# Mutating a nanobody against an FGD5-like protein

The target is FYVE, RhoGEF and PH domain-containing protein 5-like isoform X1, from Notothenia coriiceps.

Target sequence: MSITQVTVTEEGSISGALQRSKKTKRNWKKLWFLLRDKVLYTYRVQEEKVASESLPLLGFTVKLPEKQWGEEEANVFQLYHKNTLYYSFRAEDTYTAERWVNAMEEATVL

Starting nanobody, numbered sequentially along the chain: QVQLQESGGGLVQAGGSLRLSCAASGSVSSDDYMGWYRQAPGKQREFVAISYDGLILYAGSVKGRFTISRDNAKNTVYLQMNSLEPEDTAVYYCNVFQNGEDYWGQGTQVTVSA

The predicted pose of the binder on its target:
Amino acid sequence: MSITQVTVTEEGSISGALQRSKKTKRNWKKLWFLLRDKVLYTYRVQEEKVASESLPLLGFTVKLPEKQWGEEEANVFQLYHKNTLYYSFRAEDTYTAERWVNAMEEATVL
Amino acid sequence: QVQLQESGGGLVQAGGSLRLSCAASGSVSSDDYMGWYRQAPGKQREFVAISYDGLILYAGSVKGRFTISRDNAKNTVYLQMNSLEPEDTAVYYCNVFQNGEDYWGQGTQVTVSA
């Protein structure tokens, strides 16, 4: 039994598990993320107290992959800086993907 | 390539202030990111503040206490740190993010004593 959870707190904060790949879809790793105050914090696991990465999203663009990525990537969304793919993320379901896309898009601007 | 040199770190009592500077050598434009990260003992490098295309973003933990400013003519970024707390103790790193690449300085130690 697999449960994907998305926790949404007061304005501007969302956390949960996503798979992440740097630039390609071959190296998916399941990580825990917290988006707070327009900064995306990455944790190896939910229980860790110290983030392994903190990425300010200002100036990034959220995009959905082109159709050539295939149908199995329906819950994938991507962070770009200008024309360069920075990270790809994959959510467990469509609802989770939409929540994260909306939250990240809001965090890319002040 | 970009080379970065930080200065201004030191020891200060809680509640005190410090101002960090970072000069970049090489070509940096106003729409490149210049900013500050920090790494406390036993932790990973974490975001503090950035300046990008005239916009500024702070980590929540420093908002209201720290101020980033940037002089594009000198390729220099500053971090004014006020109301310092022991939890601000860390090595502070200057960062430039340009063309998909991160550039880092050697870091400057900031120690805030109780």

All structures and outcomes here are computed predictions, and none has been confirmed by experiment.

## Round 1: Y33L/L57A/Y58D

Y33L/L57A/Y58D is worth a look, because it is predicted to impair binding severely. In the starting nanobody, CDR1 Tyr33 hydrogen-bonds to the target's His81 and Leu58 backbone, while CDR2 Leu57 rests against target Lys38, Pro56 and Leu58. Binder Tyr58 has no steady contact. The variant cannot be placed reliably, so blaming the lost hydroxyl or lost bulk is only an inference.

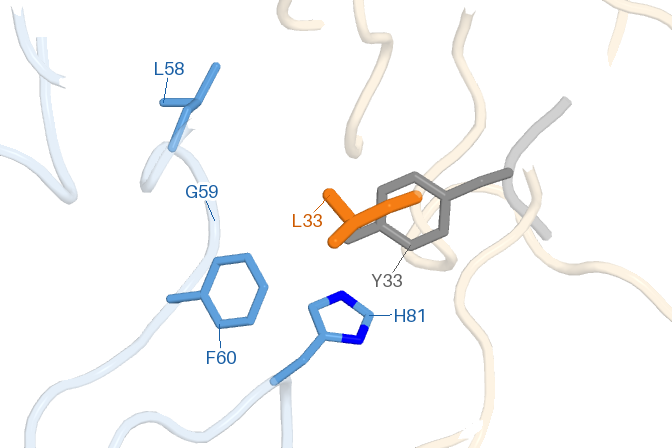
Y33L beside target Leu58, Gly59, Phe60 and His81, with the old side chain gray, the new one orange and the target blue. Here and below, any dashes link polar atoms that lie close in one sampled model; a bond that most other predictions lack is treated as absent in the text.

## Round 2: L55G/L57A

The L55G/L57A variant's predicted engagement fades sharply against the start. These two CDR2 leucines share target Leu58, with binder Leu55 also reaching target Leu110. No convincing pose emerges, plausibly because glycine and alanine are too small to cover that hydrophobic patch.

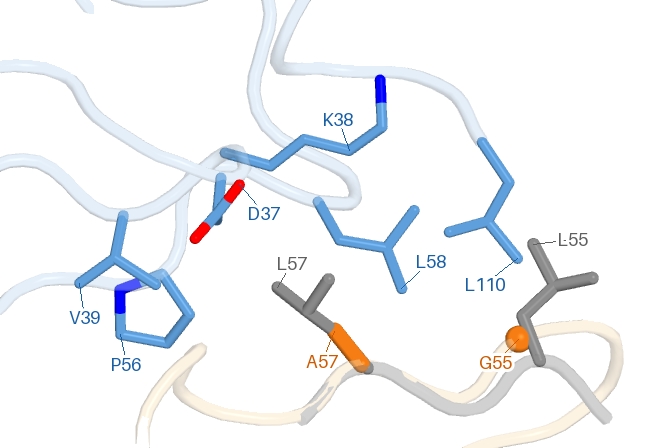
L55G and L57A laid onto the earlier pose, near target Lys38, Pro56, Leu58 and Leu110.

## Round 3: Y52S/F97K

With Y52S/F97K installed, the nanobody is expected to be a far inferior binder. CDR2 Tyr52 lies over target Leu58 and Gly59, whereas serine only grazes target His81. CDR3 Phe97 meets the target's His81 and Tyr86 rings, whereas lysine turns to target Leu55. Binder Tyr33 also loses its bond to His81. Removing either aromatic ring could explain the drop.

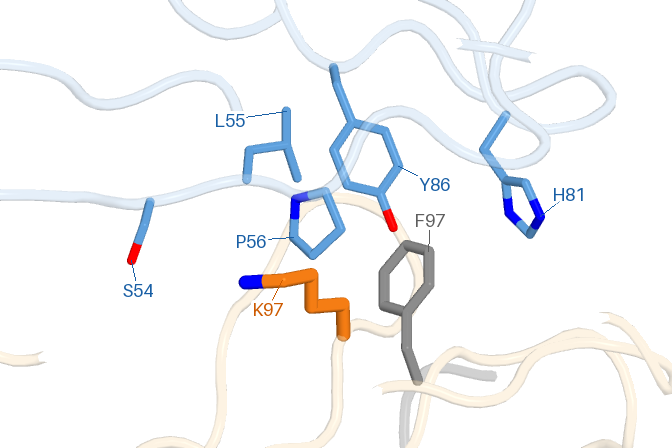
F97K near target Leu55, Pro56, His81 and Tyr86.

## Round 4: Y33Q/I56Y

Y33Q/I56Y is predicted to impair binding greatly, and its placement is uncertain. Glutamine can form hydrogen bonds but lacks the rigid ring that binder Tyr33 sets against target His81. CDR2 Ile56 only brushes target Leu110, making position 33 the likelier cause, though it is not tested alone.

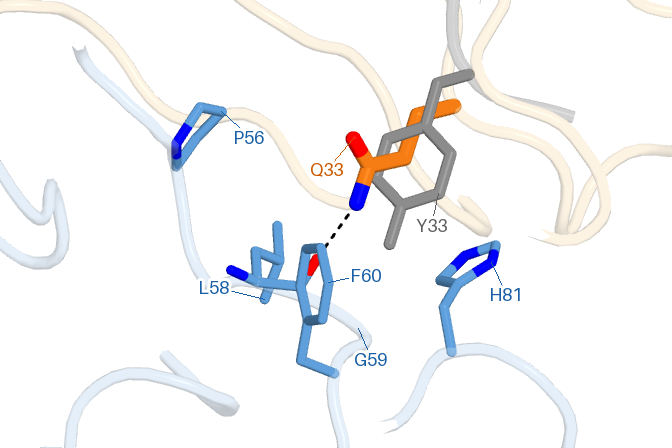
Y33Q near target Pro56, Leu58, Phe60 and His81.

## Round 5: I56Y/F97Q

The I56Y/F97Q variant's modelled engagement fades, leaving the start as the best design so far. Binder Tyr56 stays as peripheral as the isoleucine. Gln97 trades the phenylalanine's packing against target His81 and Tyr86 for glancing contacts, suggesting that this surface prefers a ring to a flexible amide.

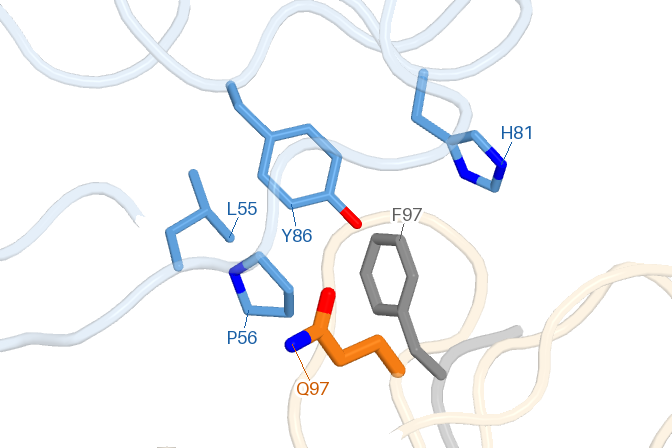
F97Q near target Leu55, Pro56, His81 and Tyr86.

## Round 6: Y33R/Y52T

With Y33R/Y52T installed, the nanobody is predicted to be a superior binder, and both mutations carry forward. Arg33 gives up tyrosine's hydrogen bond to target His81 but bonds to the backbone of target Pro56 as well as Leu58, while lying against Phe60 and His81. Its guanidinium is well suited to backbone carbonyls. The smaller Thr52 keeps target Leu58, and binder Asp53 gains a salt bridge to target Lys82. These polar gains may outweigh the packing lost at target Gly59 and Val50.

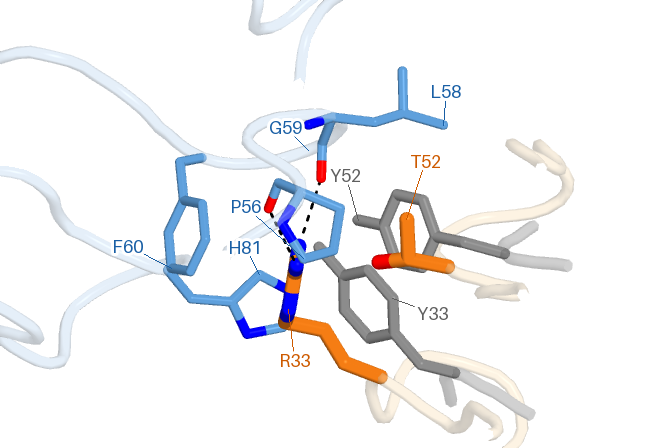
Y33R and Y52T near target Pro56, Leu58, Gly59, Phe60 and His81.

## Round 7: L55F/F97N

L55F/F97N is computed to impair binding heavily relative to the round 6 design, with no dependable pose. Phenylalanine may crowd the spot where binder Leu55 meets target Leu58 and Leu110, while asparagine removes the ring facing target His81 and Tyr86.

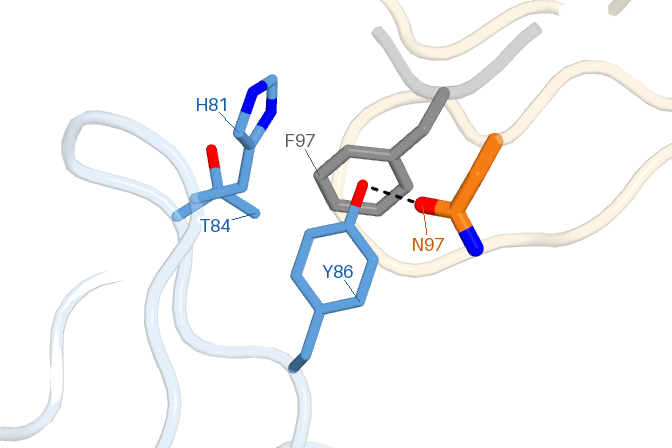
F97N near target His81, Thr84 and Tyr86.

## Round 8: D53N/G100L

The D53N/G100L variant's predicted engagement falls steeply. Neutral Asn53 loses the salt bridge to target Lys82, although binder Asp31 and Asp32 take it over. In CDR3, Leu100 presses against target His81 and Thr84, where glycine hardly reached Thr84. Meanwhile binder Arg33 leaves target Phe60 and His81, and binder Asp102 loses its hydrogen bond to target Tyr86. The added bulk may displace better contacts than it makes.

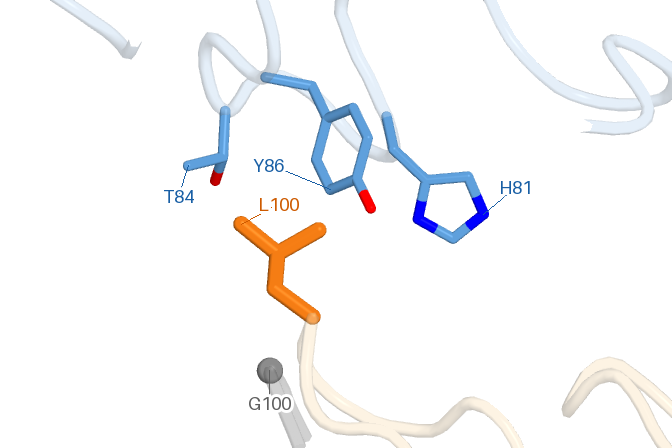
G100L near target His81, Thr84 and Tyr86, with the old binder laid onto the new pose.

## Round 9: I56W/D102F

With I56W/D102F installed, the nanobody is expected to be an inferior binder. Even tryptophan at 56 merely skims target Leu58 and Leu110. CDR3 Phe102 replaces the hydrogen bond to target Tyr86 with packing against that ring and target Leu55. Target Lys82 again passes from binder Asp53 to Asp31 and Asp32. These exchanges do not clearly explain the loss.

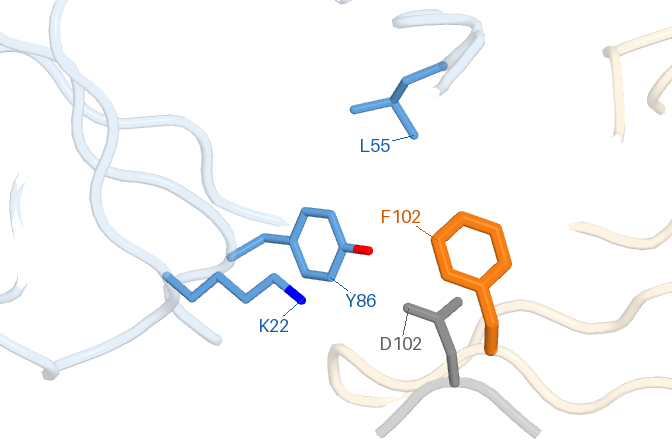
D102F near target Lys22, Leu55 and Tyr86.

## Round 10: D53T/I56M/L57I

D53T/I56M/L57I deserves a look, because it is predicted to impair binding drastically. Threonine removes the charge paired with target Lys82, and β-branched Ile57 may fit target Lys38, Pro56 and Leu58 less well than leucine. Met56 replaces a marginal contact. Without a trustworthy pose, the cause remains open.

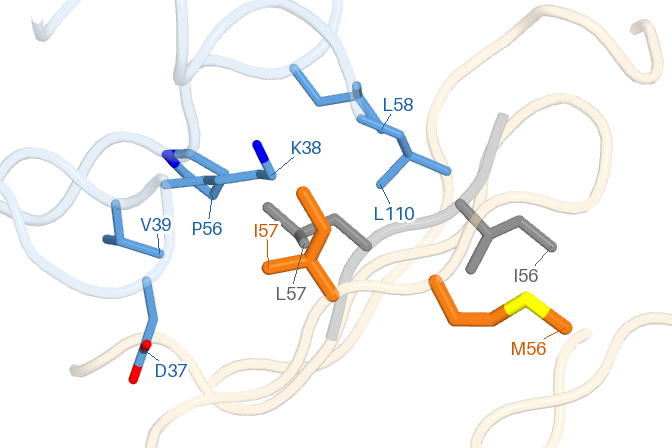
L57I and I56M near target Lys38, Pro56, Leu58 and Leu110.

## Round 11: T52S/L57R

The T52S/L57R variant's computed engagement drops sharply, and its pose is unresolved. Serine removes a methyl group from a residue resting on target Leu58. Arg57 brings positive charge to a largely nonpolar site beside target Lys38, probably a poor match.

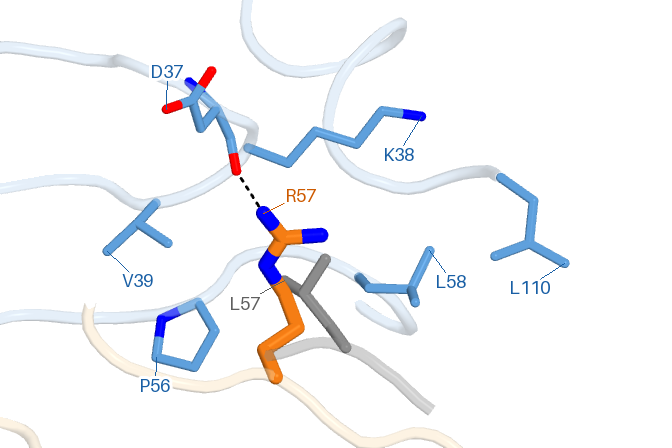
L57R near target Asp37, Lys38, Pro56 and Leu58.

## Round 12: R33S/T52I/D102F

With R33S/T52I/D102F installed, the nanobody is predicted to be a roughly equivalent binder, so the round 6 design stays. Ser33 loses all of arginine's steady contacts, Ile52 holds target Leu58, and Phe102 again swaps a hydrogen bond for packing against target Leu55 and Tyr86. Added hydrophobic contact may compensate, so a large residue at 33 seems dispensable in some combinations.

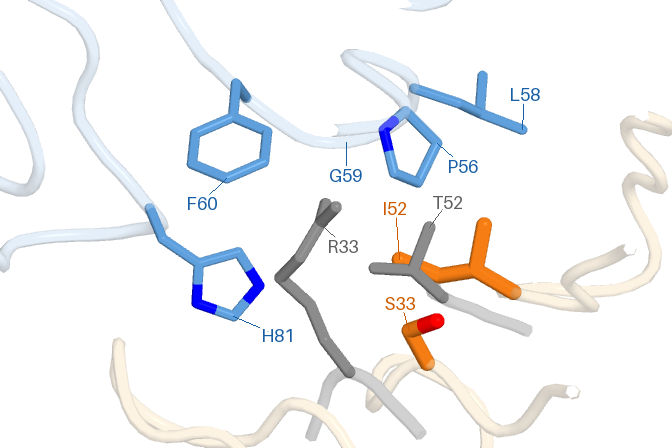
R33S and T52I near target Pro56, Leu58, Phe60 and His81.

## Round 13: F97Y/D102N

F97Y/D102N is worth a look, because it is predicted to improve binding, giving a new best design so far. Tyr97 preserves the ring contacts with target His81 and Tyr86, and Asn102 keeps the hydrogen bond to Tyr86 without a charge. Binder Asp31 gains a backbone hydrogen bond to target His81. That bond, or the lower cost of burying a neutral amide, may contribute.

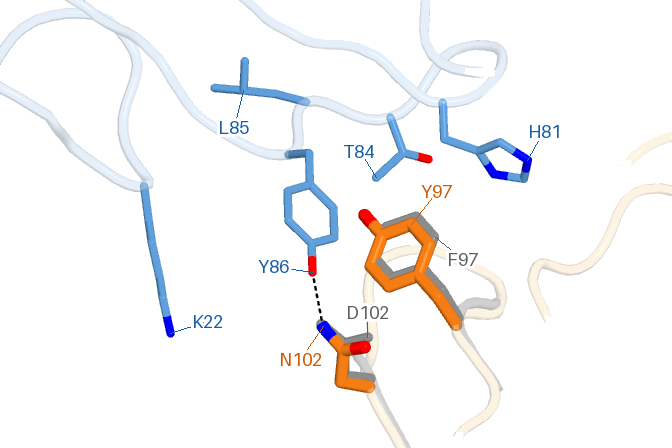
F97Y and D102N near target Lys22, His81, Thr84 and Tyr86.

## Round 14: R33Y/T52Y/I56L

The R33Y/T52Y/I56L variant's predicted engagement intensifies, and all three mutations are kept. The original tyrosines return, now in a shifted pose. Tyr33 gives up arginine's bond to the target Pro56 backbone, but lies against Pro56 and Phe60 and bonds to His81 and the Leu58 backbone. Tyr52 extends beyond threonine's reach to target Gly59 and His81, also hydrogen-bonding to the histidine. Leu56 remains peripheral.

In this pose binder Tyr97 and Asn102 face the target strand from Glu53 to Pro56. Framework Tyr37 gains contact with target Ser54, and framework Gln44 with target Tyr43 and Glu48. The benefit may belong to the whole rearrangement.

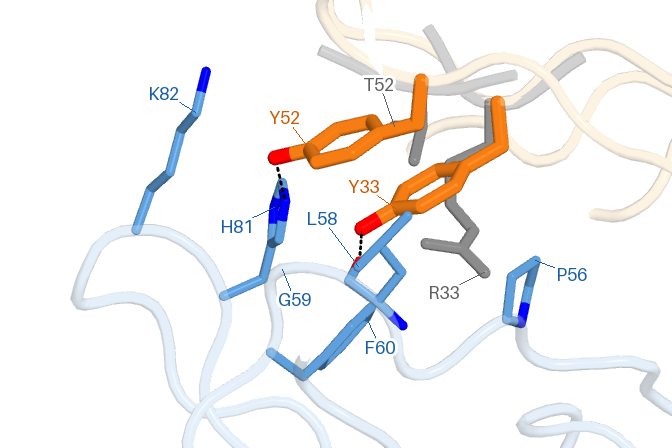
R33Y and T52Y near target Pro56, Leu58, Gly59, Phe60 and His81, with the old binder laid onto the new pose.

## Round 15: L56R/G100M

With L56R/G100M installed, the nanobody is expected to bind about equally well, and neither mutation is kept. Arg56, like leucine, scarcely reaches target Leu110. Met100 adds packing against target Lys22, Tyr86 and Tyr87 where glycine offered little, but ordering a flexible side chain may offset the gain.

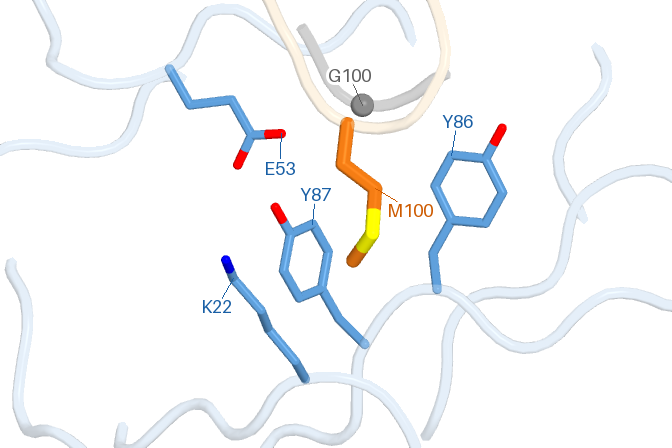
G100M near target Lys22, Glu53, Tyr86 and Tyr87.

## Round 16: Y97F/N102Y

Y97F/N102Y is predicted to impair binding severely. Phe97 lacks the hydroxyl that bonds to target Glu53, and bulky Tyr102 loses asparagine's bond to the target Ser54 backbone, making only faint contacts. The pose shifts, Phe97 settles against target Phe60, His81 and Tyr86, and binder Tyr33 loses its His81 bond. The two CDR3 hydrogen bonds probably help hold the round 14 arrangement.

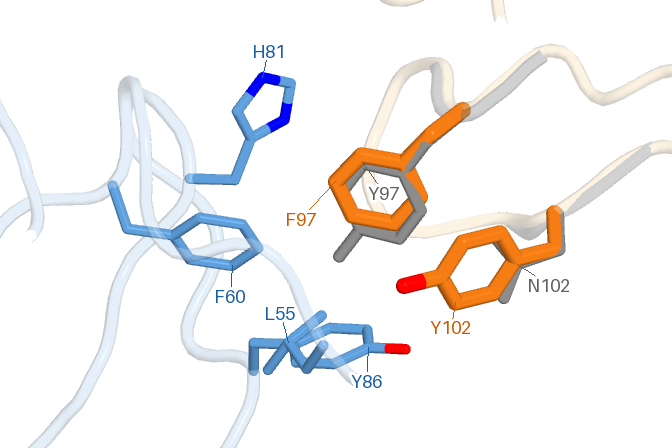
Y97F and N102Y near target Leu55, Phe60, His81 and Tyr86, with the old binder laid onto the new pose.

## Round 17: Y33N/Y52G

The Y33N/Y52G variant's modelled engagement falls far below that of the round 14 design, and no reliable pose remains. Both tyrosines bond to target His81, and together they cover target Pro56, Leu58, Gly59 and Phe60. Asparagine and glycine are presumably too short to do either job.

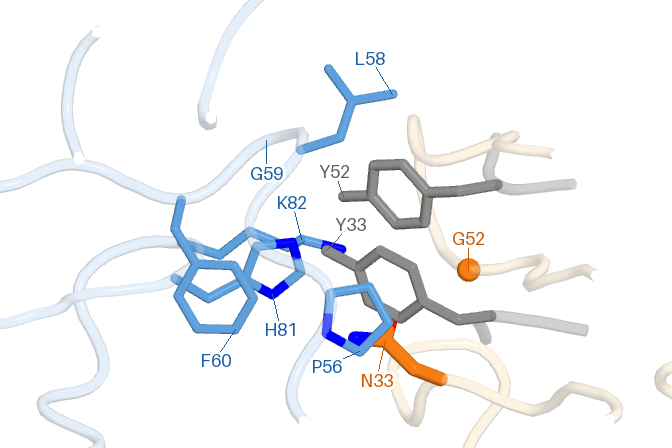
Y33N and Y52G near target Pro56, Leu58, Gly59, Phe60 and His81.

## The final design: I56L/F97Y/D102N

The round 14 design is the best overall, with a confidently modelled interface and far better predicted binding than the start.

Final sequence: QVQLQESGGGLVQAGGSLRLSCAASGSVSSDDYMGWYRQAPGKQREFVAISYDGLLLYAGSVKGRFTISRDNAKNTVYLQMNSLEPEDTAVYYCNVYQNGENYWGQGTQVTVSA

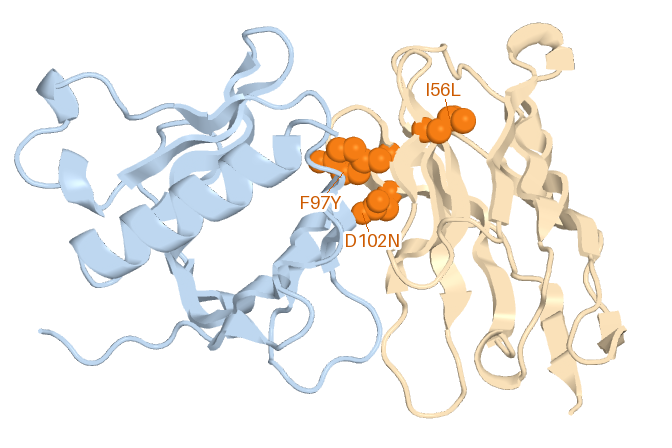
The whole final complex, with the target pale blue, the binder pale orange and side chains that differ from the start as orange spheres.

## What this target wants

The predictions favor tyrosines at binder positions 33 and 52, their rings covering the target surface around Pro56 to Phe60 and both bonding to target His81. Arg33 with Thr52 is an alternative, and which pair does better appears to depend on CDR3. There, the favored combination is Tyr97 and Asn102, bonding to target Glu53 and the Ser54 backbone respectively.

They also favor keeping binder Leu55 and Leu57 against target Leu58, Leu110 and Lys38, with an acidic residue, here Asp31, near target Lys82. The framework contributes too, including Phe47 against target Asp37 and Val39, and Glu46 paired with target Arg36. Extra bulk at binder positions 56 and 100 shows no predicted benefit.

The variants to avoid are those that replace binder Leu55 or Leu57, remove the ring at 97, or cut 33 and 52 down to very small residues together. Because every round combines mutations, these preferences for individual positions remain inferences.